# Antibody substitutions at the strand face of an SHSP domain

A phenylalanine, flanked by valines and a threonine and bordered by charged side chains, marked the site studied here. It lay on a β-strand of an SHSP domain-containing protein from Methanosarcinaceae, and the binder was an antibody Fv. Nothing was measured: the structures were predicted, and every binding outcome was inferred from them.

Target sequence, possibly one domain of the protein: MVKMSPDIFSCSDDEGNLDIEIDMFGVKKENIELKMVEEGFFVRAKREETGVEYVGTYAFCCAVVPEKAVAKYVDGKLYVKVPYRESTETVDVKIQ

Starting Fv: VH: QVQLQESGPGLVKPSQTLSLTCTVSAYIMGNGDHWNWIRQHPGKGLEWIGYILLIGITEYNPSLKSRVTISRDTSKNQFSLKLSSVTAADTAVYYCARAENVDALDSWGQGTTLTVSS VL: DIQMTQSPSSLSASVGDRVTITCRASQNIDDYLAWYQQKPGKVPKPLIYSASNLQSGVPSRFSGSGSGTDFTLTISSLQPEDVATYFCHQYDLLPQTFGAGTKLELK

Computed backbone of the complex, before any changes:
Amino acid sequence: MVKMSPDIFSCSDDEGNLDIEIDMFGVKKENIELKMVEEGFFVRAKREETGVEYVGTYAFCCAVVPEKAVAKYVDGKLYVKVPYRESTETVDVKIQ
Amino acid sequence: QVQLQESGPGLVKPSQTLSLTCTVSAYIMGNGDHWNWIRQHPGKGLEWIGYILLIGITEYNPSLKSRVTISRDTSKNQFSLKLSSVTAADTAVYYCARAENVDALDSWGQGTTLTVSS
Amino acid sequence: DIQMTQSPSSLSASVGDRVTITCRASQNIDDYLAWYQQKPGKVPKPLIYSASNLQSGVPSRFSGSGSGTDFTLTISSLQPEDVATYFCHQYDLLPQTFGAGTKLELK
């Protein structure tokens, strides 16, 4: 098996969630392993008939709530939505 | 290259908690690495205990899961094993070992012998 | 759990012999199979990873083959320093598991 790191895109939404998109073309949904903790995730999936496996470990910049993560595999992409554990507050920064 | 060294007590009494530390040198532990504990009973084969990733993901052998905790301290470049409620059956040589990602164990510590004796 | 059945449990061979050790997994593990050499009182030494890839610094007389469930470690010409116990290891599925070992001795 040849190991590949999947391409990953992420962004925050305006409702306090981290949205993650993982390119995992050519896998069956049941072969996807996704493990998440507050500080990051591990993903692994073997591709059908290619001798290739996606494998990656990724750290978050800010803690999330893994228990509330939702994942969906559609058209070769794994979509994950997970809320951040803490909200940020707006602060007026004084100019000196 | 990667050097691993186990440290801990050589003798533990039944029902106590075994605590071992693996010190990693000549290499800074990375997010993709899997940091493993393996044990070998006298005259027998090898048993995988579990591993930890730096982000905190752990996996344990189901046979030991209720008694085992693996932790890491990235500031000291170390990871540790705690095994609670030990019995004579836990007498073994304990190894720490590295795997890059989902790979074979490519670097091993020299092992430390633990004896559980009443 | 994936059971690793290693054969034979022990064997004796002469210097220069071709030695074959087998390992069978109870289910498909693709090529996620490693071989280790352990001499008495020593730590296991990596030999083969991914079923057939030779670890750096391992003599070329060692080779691995197989995929799926049936795997073979071969020593093309046995040397005296190859006296050891050999273990196979599957790392595809958790828990990771090892074969019971094959003890290789000189005749």
């Amino acid at each position: 098996m040849v190991k590949m790191s999947p391409d990953i895109f992420s962004c925050s939404d305006d409702e306090g969630n981290l949205d993650i998109e993982i390119d995992m073309f050519g896998v069956k949904k049941e072969n996807i392993e996704l493990k998440m903790v507050e500080e990051g995730f591990f993903v692994r999936a073997k591709r059908e008939e290619t001798g290739v496996e996606y494998v990656g470990t990724y750290a978050f910049c800010c803690a999330v709530v893994p228990e509330k993560a939702v994942a969906k595999y559609v058209d070769g992409k794994l979509y994950v939505k997970v809320p951040y554990r803490e909200s940020t507050e707006t602060v007026d920064v004084k100019i000196q | 290259q990667v050097q691993l060294q186990e440290s801990g007590p050589g003798l533990v009494k039944p029902s106590q908690t075994l605590s071992l530390t693996c010190t990693v040198s000549a290499y800074i532990m990375g997010n993709g690495d899997h940091w493993n504990w393996i044990r070998q009973h006298p005259g027998k084969g090898l048993e995988w205990i579990g591993y930890i990733l730096l982000i905190g993901i752990t996996e344990y052998n189901p046979s030991l899961k209720s008694r085992v905790t693996i932790s890491r301290d990235t500031s000291k470049n170390q990871f540790s094993l705690k095994l609670s409620s030990v019995t004579a059956a836990d007498t073994a040589v304990y190894y720490c070992a590295r795997a890059e990602n989902v790979d074979a164990l490519d670097s091993w510590g020299q092992g430390t012998t633990l004896t559980v004796s009443s | 759990d994936i059971q690793m059945t290693q054969s034979p449990s022990s064997l004796s061979a002469s210097v220069g012999d071709r030695v074959t050790i087998t390992c069978r997994a109870s289910q498909n593990i693709d090529d996620y199979l490693a071989w280790y050499q352990q001499k008495p009182g020593k730590v296991p030494k990596p030999l083969i990873y991914s079923a057939s890839n030779l670890q750096s610094g391992v003599p070329s007389r060692f080779s691995g083959s197989g995929s799926g469930t049936d795997f073979t470690l071969t020593i093309s010409s046995l040397q005296p320093e190859d006296v050891a116990t050999y273990f196979c290891h599957q790392y595809d599925l958790l828990p990771q598991t090892f074969g019971a070992g094959t003890k290789l001795e000189l005749k």

Residues were numbered sequentially along each chain rather than by an antibody convention. Antibody residues are labelled heavy or light. The heavy chain covered the phenylalanine, target F42, and its neighbours, while the light chain met target M1, K3, R44, K46 and E53. Each design was made from, and compared with, the best design up to that point, called the parent sequence.

## The charged edge

Design 1 combined heavy L53F and D103N with light Y32F and D92G. Heavy L53 had rested on target F42 and T57, and heavy D103 had paired with target K3. Light Y32 had touched target M1, K3 and K46 and hydrogen-bonded to E53, while light D92 had formed salt bridges with target R44 and K46. Once these substitutions were introduced, the predicted interaction weakened sharply. No reliable pose emerged, plausibly because two carboxylates and a hydroxyl were removed together from a highly charged patch.

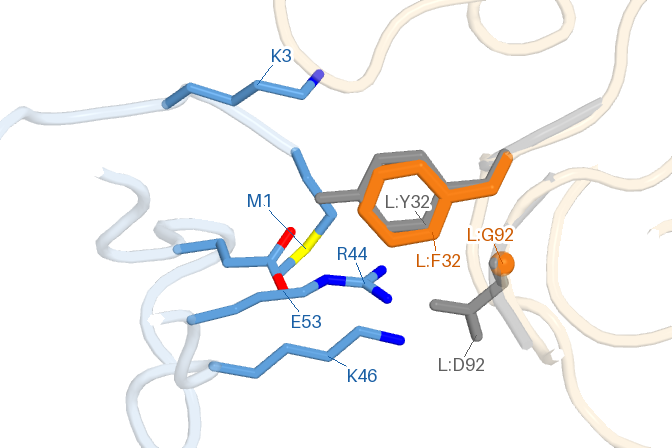
Light Y32F and D92G laid onto the parent pose near target R44, K46 and E53, with old side chains gray, new ones orange and target residues blue. Throughout, dashed lines are the polar contacts of just the one model drawn; the text counts only contacts that most of the models share.

Design 2 carried light D30Y and Y32W. Light D30 had touched target M1 and paired with K46, close to the bond between light Y32 and target E53. Predicted affinity was far lower. The new tyrosine reached target G51 and the E48 backbone, and the tryptophan touched target M1, K3 and E53. These gains apparently did not replace the lost salt bridge and hydrogen bond.

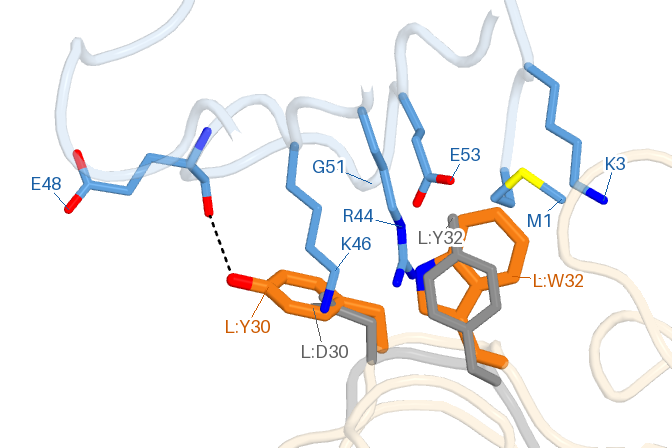
Light Y32W and D30Y near target M1, K46, E48, G51 and E53.

## The central strands

Design 3 introduced heavy Y51N and E59F. Heavy Y51 had only grazed target K35, whereas heavy E59 had formed a salt bridge with it. The pair favored binding in the model, and this design became the parent sequence. Heavy N51 made no lasting contact, but heavy F59 lay against target K35 and F42, and heavy H34 also reached target F42. Covering the ring and the lysine's hydrocarbon stem may have been worth more than an exposed ion pair.

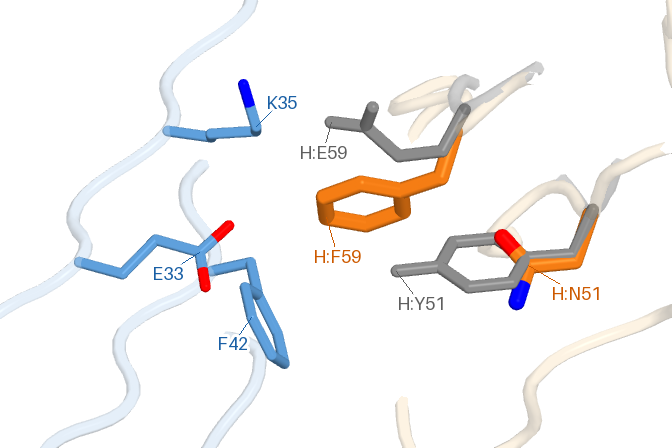
Heavy E59F and Y51N near target E33, K35 and F42.

In design 4, heavy H34F and V102F replaced two residues touching target F42, the valine also contacting target R44. The variant was predicted to bind less well. Both phenylalanines kept those partners, but heavy I55 lost target V37 and heavy N101 lost target V55. The rings may have unsettled neighbouring contacts without adding useful ones.

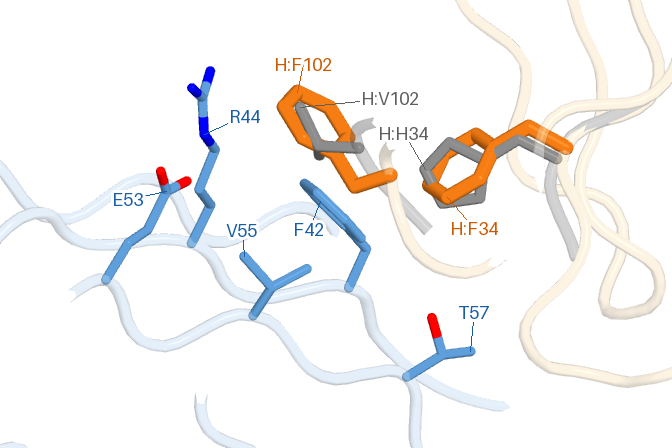
Heavy V102F and H34F near target F42, R44, V55 and T57.

Design 5 made heavy N31L and G32D. The asparagine had brushed target T57 and A59, and the glycine had no regular partner. With both in place, the modelled interaction was strengthened, and they were carried forward. Heavy L31 settled on target T57, which heavy D32 touched only lightly. Leucine could suit the threonine's methyl group, although neither substitution was tested alone.

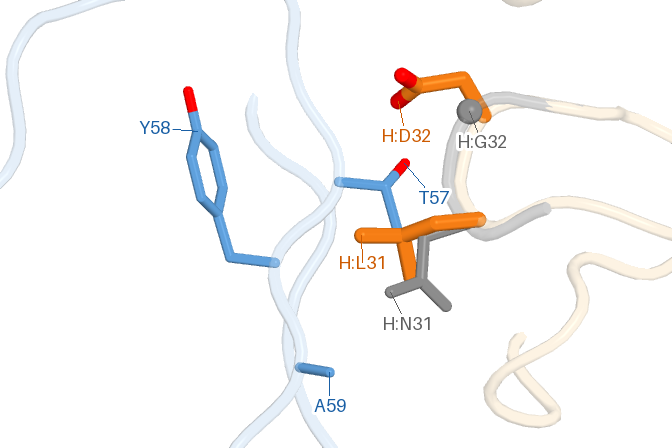
Heavy N31L and G32D beside target T57, Y58 and A59.

Design 6 combined heavy I55V and N101I with light D31Y and Y32K. Heavy I55 had spanned target V37, G40, F41, T57 and A59, and heavy N101 had touched target V55. Light D31 had bonded to the target M1 backbone, and light Y32 to target E53. With this set, computed affinity fell. The shorter valine reached only target E39, G40 and A59, and light Y31 lost the backbone bond. Light K32 paired with target E53 but sat near R44 and K46, where repulsion was likely. Heavy I101 gained a backbone bond to target K3, evidently too little to compensate.

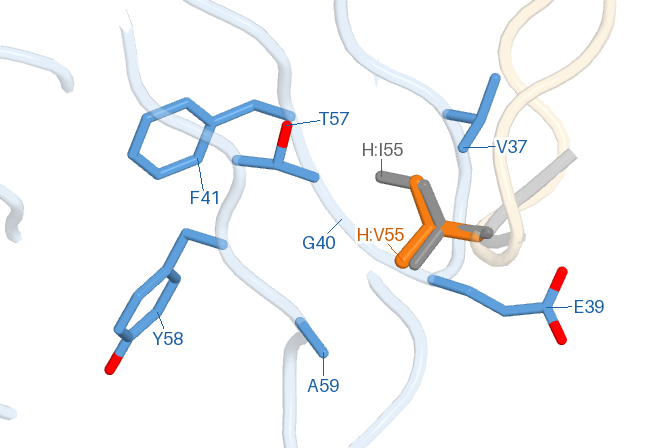
Heavy I55V among target V37, E39, G40, F41, T57 and A59.

Design 7 introduced heavy I57W and T58I. The isoleucine had nestled against target K35, V37, F41 and F42, and the threonine had made a backbone hydrogen bond with target K35. The predicted interaction became much weaker, and the complex could not be placed with confidence. Tryptophan may have been too large for the space.

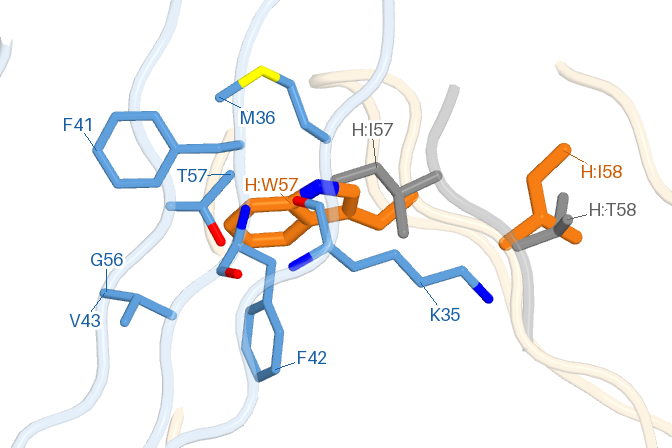
Heavy I57W and T58I laid onto the parent pose near target K35, F41 and F42.

## Both flanks of the site

Design 8 paired heavy N101F, at a contact with target V55, with light D31A, at the hydrogen bond to the target M1 backbone. Predicted affinity went down. Heavy F101 added contact with target K3, but light A31 merely touched target M1, and light D30 lost its contact there. As in design 6, losing the aspartate's hydrogen bond may have loosened the hold on the target's N-terminus.

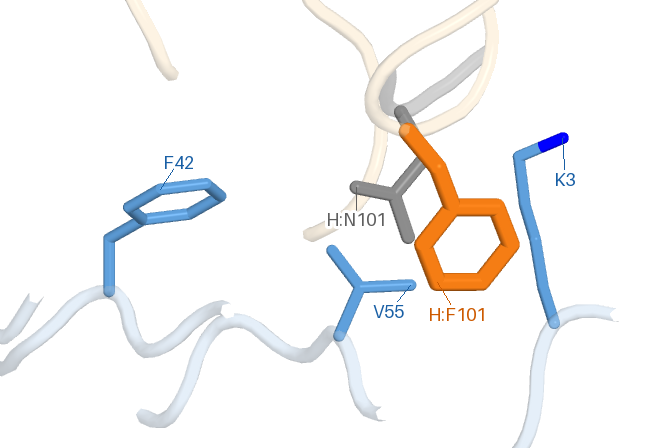
Heavy N101F near target K3, F42 and V55.

Design 9 carried heavy L53R, I55L and T58A with light D92F. Heavy L53 and I55 had covered the patch around target V37, F42 and T57, heavy T58 had bonded to target K35, and light D92 had paired with target R44 and K46. The combination strongly disfavored modelled binding and gave no dependable pose. A charge on a largely nonpolar patch and the loss of two salt bridges were both plausible causes.

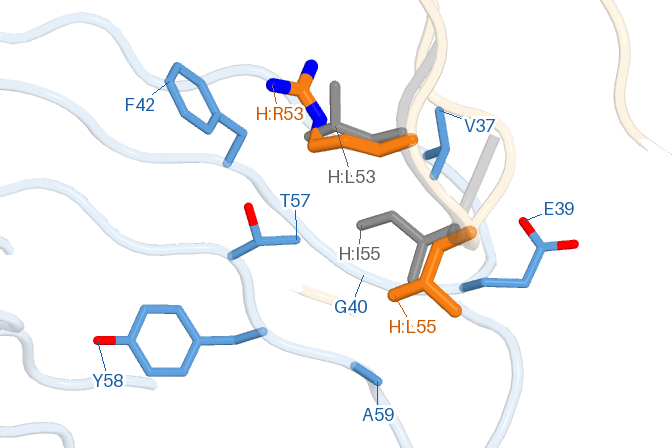
Heavy I55L and L53R laid onto the parent pose near target V37, F42, T57 and A59.

Design 10 combined heavy L54N and F59E with light D30K and N53T. Heavy L54 and light N53 had no stable partners, heavy F59 had covered target K35 and F42, and light D30 had paired with target K46. This variant was expected to bind far worse. Heavy E59 regained its salt bridge to target K35 but lay near E33 and no longer touched F42, while light K30 faced target K46. Like charges meeting on both flanks probably contributed.

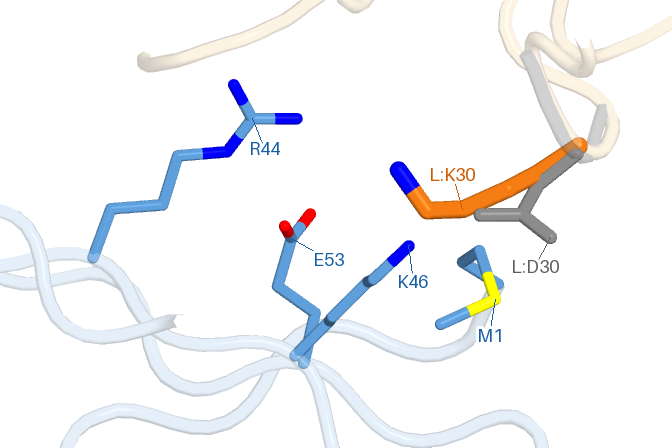
Light D30K near target M1, R44, K46 and E53.

## The surface facing CDR-H3

Design 11 made heavy N51Y, I57L and V102Y with light L94P. Heavy N51 and light L94 had no persistent contacts. Heavy I57 had touched target K35, V37, F41 and F42, and heavy V102 had touched target F42 and R44 and bonded through its backbone to K3. Once these were made, the predicted interaction was stronger, and the design became the parent sequence. Heavy Y102 stretched across target K3, F42, V55 and G56 and hydrogen-bonded to T57, including its backbone. Heavy L57 kept all its partners except target F41, and heavy Y51 and light P94 stayed clear of the target. The tyrosine, combining broad packing with a polar anchor, was the likeliest contributor, though it was not isolated.

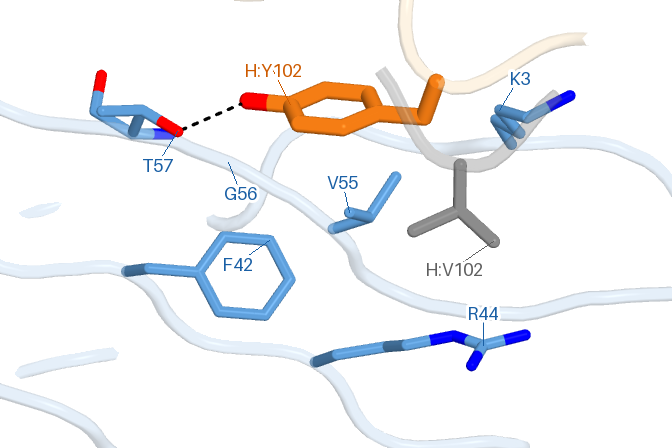
Heavy V102Y among target K3, F42, R44, V55, G56 and T57.

Design 12 introduced heavy D32S and Y102F. In the parent sequence, both original residues hydrogen-bonded to target T57. With the two substitutions, computed affinity declined. The serine made no steady contact, and the phenylalanine still touched target K3, F42 and V55 but lost G56 and T57. Together with design 4, this suggested that a ring alone was insufficient, although the loss of heavy D32 could share the blame.

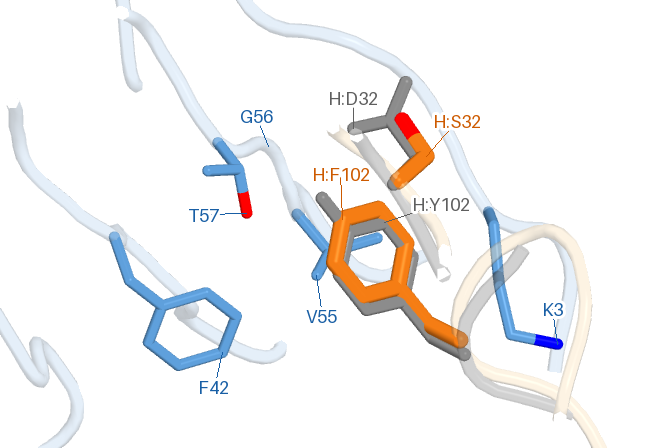
Heavy Y102F and D32S near target F42, V55, G56 and T57.

In design 13, heavy L53H and Y102D replaced two residues that each contacted target F42 and T57. The modelled interaction weakened greatly. The histidine kept target F42 and hydrogen-bonded to T57, while the aspartate formed a salt bridge with target R44 but lay near E53. These polar contacts apparently could not offset that repulsion and the loss of the tyrosine's packing.

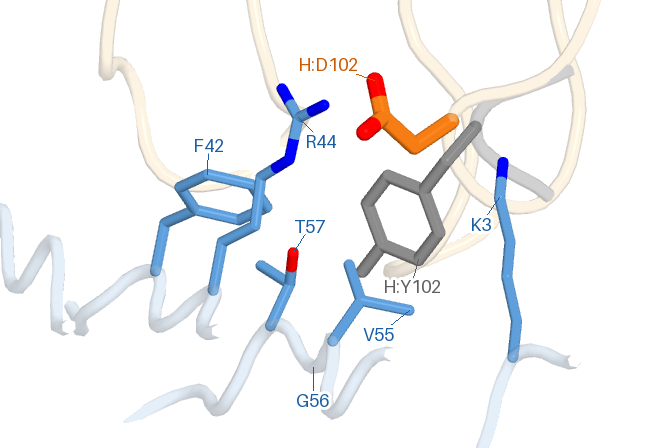
Heavy Y102D near target K3, F42, R44, V55 and T57.

Design 14 combined heavy L31A and Y102S with light Y32I and D92W. Heavy L31 had touched target A59, heavy Y102 had spanned the central strands, light Y32 had bonded to target E53, and light D92 to target R44 and K46. Predicted affinity dropped steeply, and no credible pose was found. Several anchors had been removed at once, so their roles could not be separated.

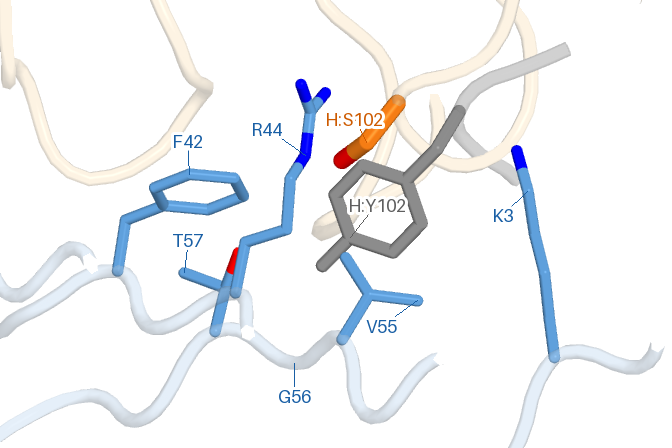
Heavy Y102S laid onto the parent pose near target K3, F42, V55 and T57.

## The rim of the interface

Design 15 carried heavy F59L, at a contact with target K35, and light D92E, at the salt bridges to target R44 and K46. The pair disfavored predicted binding. The leucine no longer held target K35. The glutamate kept both salt bridges, but light D30 lost target M1 and light Y32 lost its packing on target E53. The longer acid may have displaced its neighbours.

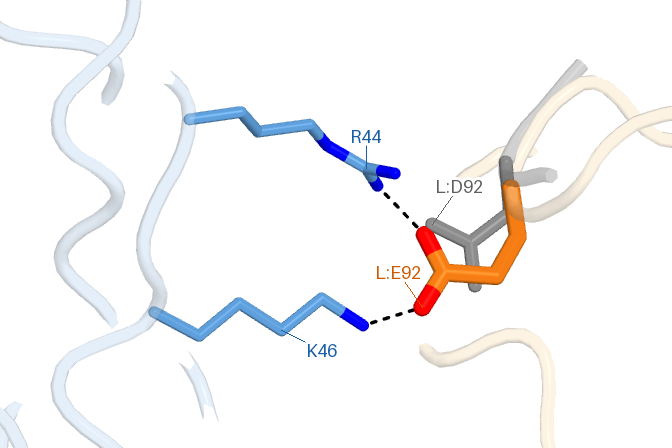
Light D92E beside target R44 and K46.

Design 16 made heavy G56K and L57I. The glycine had no lasting contact, and the leucine had touched target K35, V37 and F42. The variant was predicted to bind much worse. Heavy K56 paired with target E39, but heavy R72 lost its own salt bridge to that residue, and heavy L31 lost target A59. Heavy I57 regained target F41 and had served in earlier parents, so suspicion fell on the lysine, which may have competed with heavy R72 or strained a turn that needed glycine.

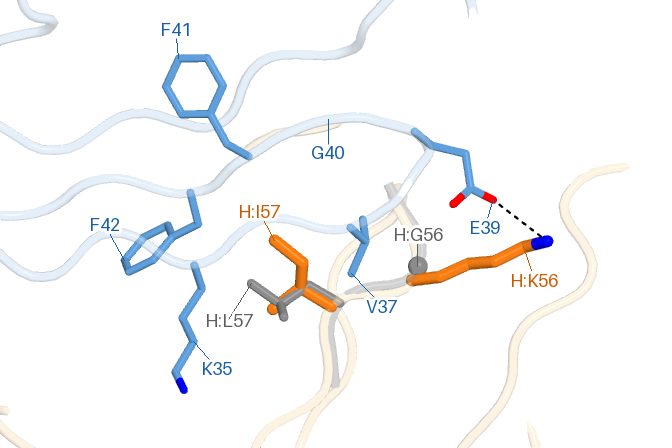
Heavy L57I and G56K near target K35, V37, E39, F41 and F42.

Design 17 introduced heavy L31D, at the contact with target A59, and light D30K, at the contacts with target M1 and K46. With both made, the computed interaction was severely undermined. Neither new residue engaged the target consistently. Light D31 paired with target K46 instead and gave up its bond to the M1 backbone, while heavy L57 lost target F42 and heavy Y102 lost target K3. A charge reversal at one end and lost nonpolar contact at the other probably shifted the fit.

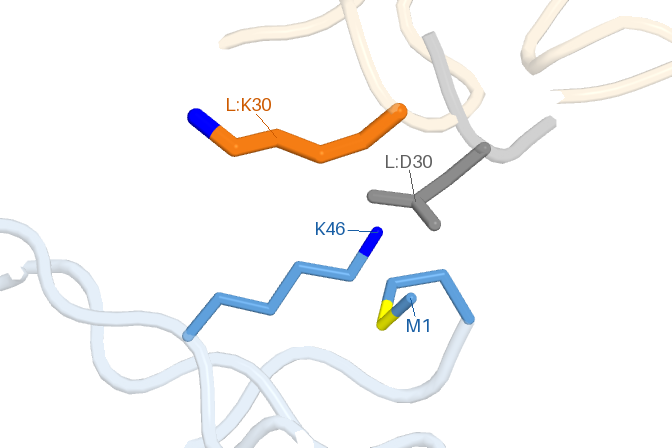
Light D30K near target M1 and K46.

## The resulting complex

Design 11 was the best overall, with a confidently modelled interface and far better predicted binding than the starting Fv. It differed from the start by heavy N31L, G32D, I57L, E59F and V102Y and light L94P, heavy position 51 having returned to tyrosine.

Final Fv: VH: QVQLQESGPGLVKPSQTLSLTCTVSAYIMGLDDHWNWIRQHPGKGLEWIGYILLIGLTFYNPSLKSRVTISRDTSKNQFSLKLSSVTAADTAVYYCARAENYDALDSWGQGTTLTVSS VL: DIQMTQSPSSLSASVGDRVTITCRASQNIDDYLAWYQQKPGKVPKPLIYSASNLQSGVPSRFSGSGSGTDFTLTISSLQPEDVATYFCHQYDLPPQTFGAGTKLELK

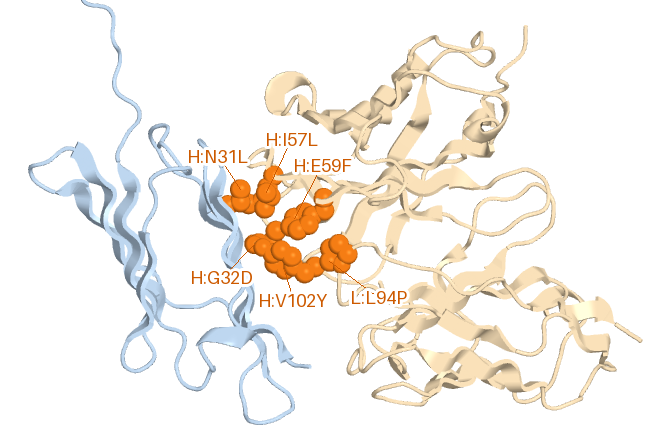
The whole final complex, with the target pale blue, the binder pale orange and side chains that differ from the start as orange spheres.

## What the target favored

Because substitutions always came in groups, preferences at single positions remained inferences. Over target V37, F42, T57 and A59, the predictions favored moderately sized aliphatic side chains: leucine at heavy 31 and 53, isoleucine at heavy 55, and leucine or isoleucine at heavy 57. They favored phenylalanine at heavy 59 against target K35, and tyrosine at heavy 102 to cover target F42 and V55 while bonding to T57, aided by aspartate at heavy 32.

At the edges, the predictions favored complementary polar groups: aspartate at light 30 and 92 for target K46 and R44, at light 31 for the target M1 backbone, and at heavy 103 for target K3. Light Y32 served target E53, and heavy R72 served target E39, with glycine kept at heavy 56. The features to avoid were lysines near the target's basic cluster, charges on the nonpolar centre, tryptophan at heavy 57, and hydrophobic replacements for the light chain's aspartates.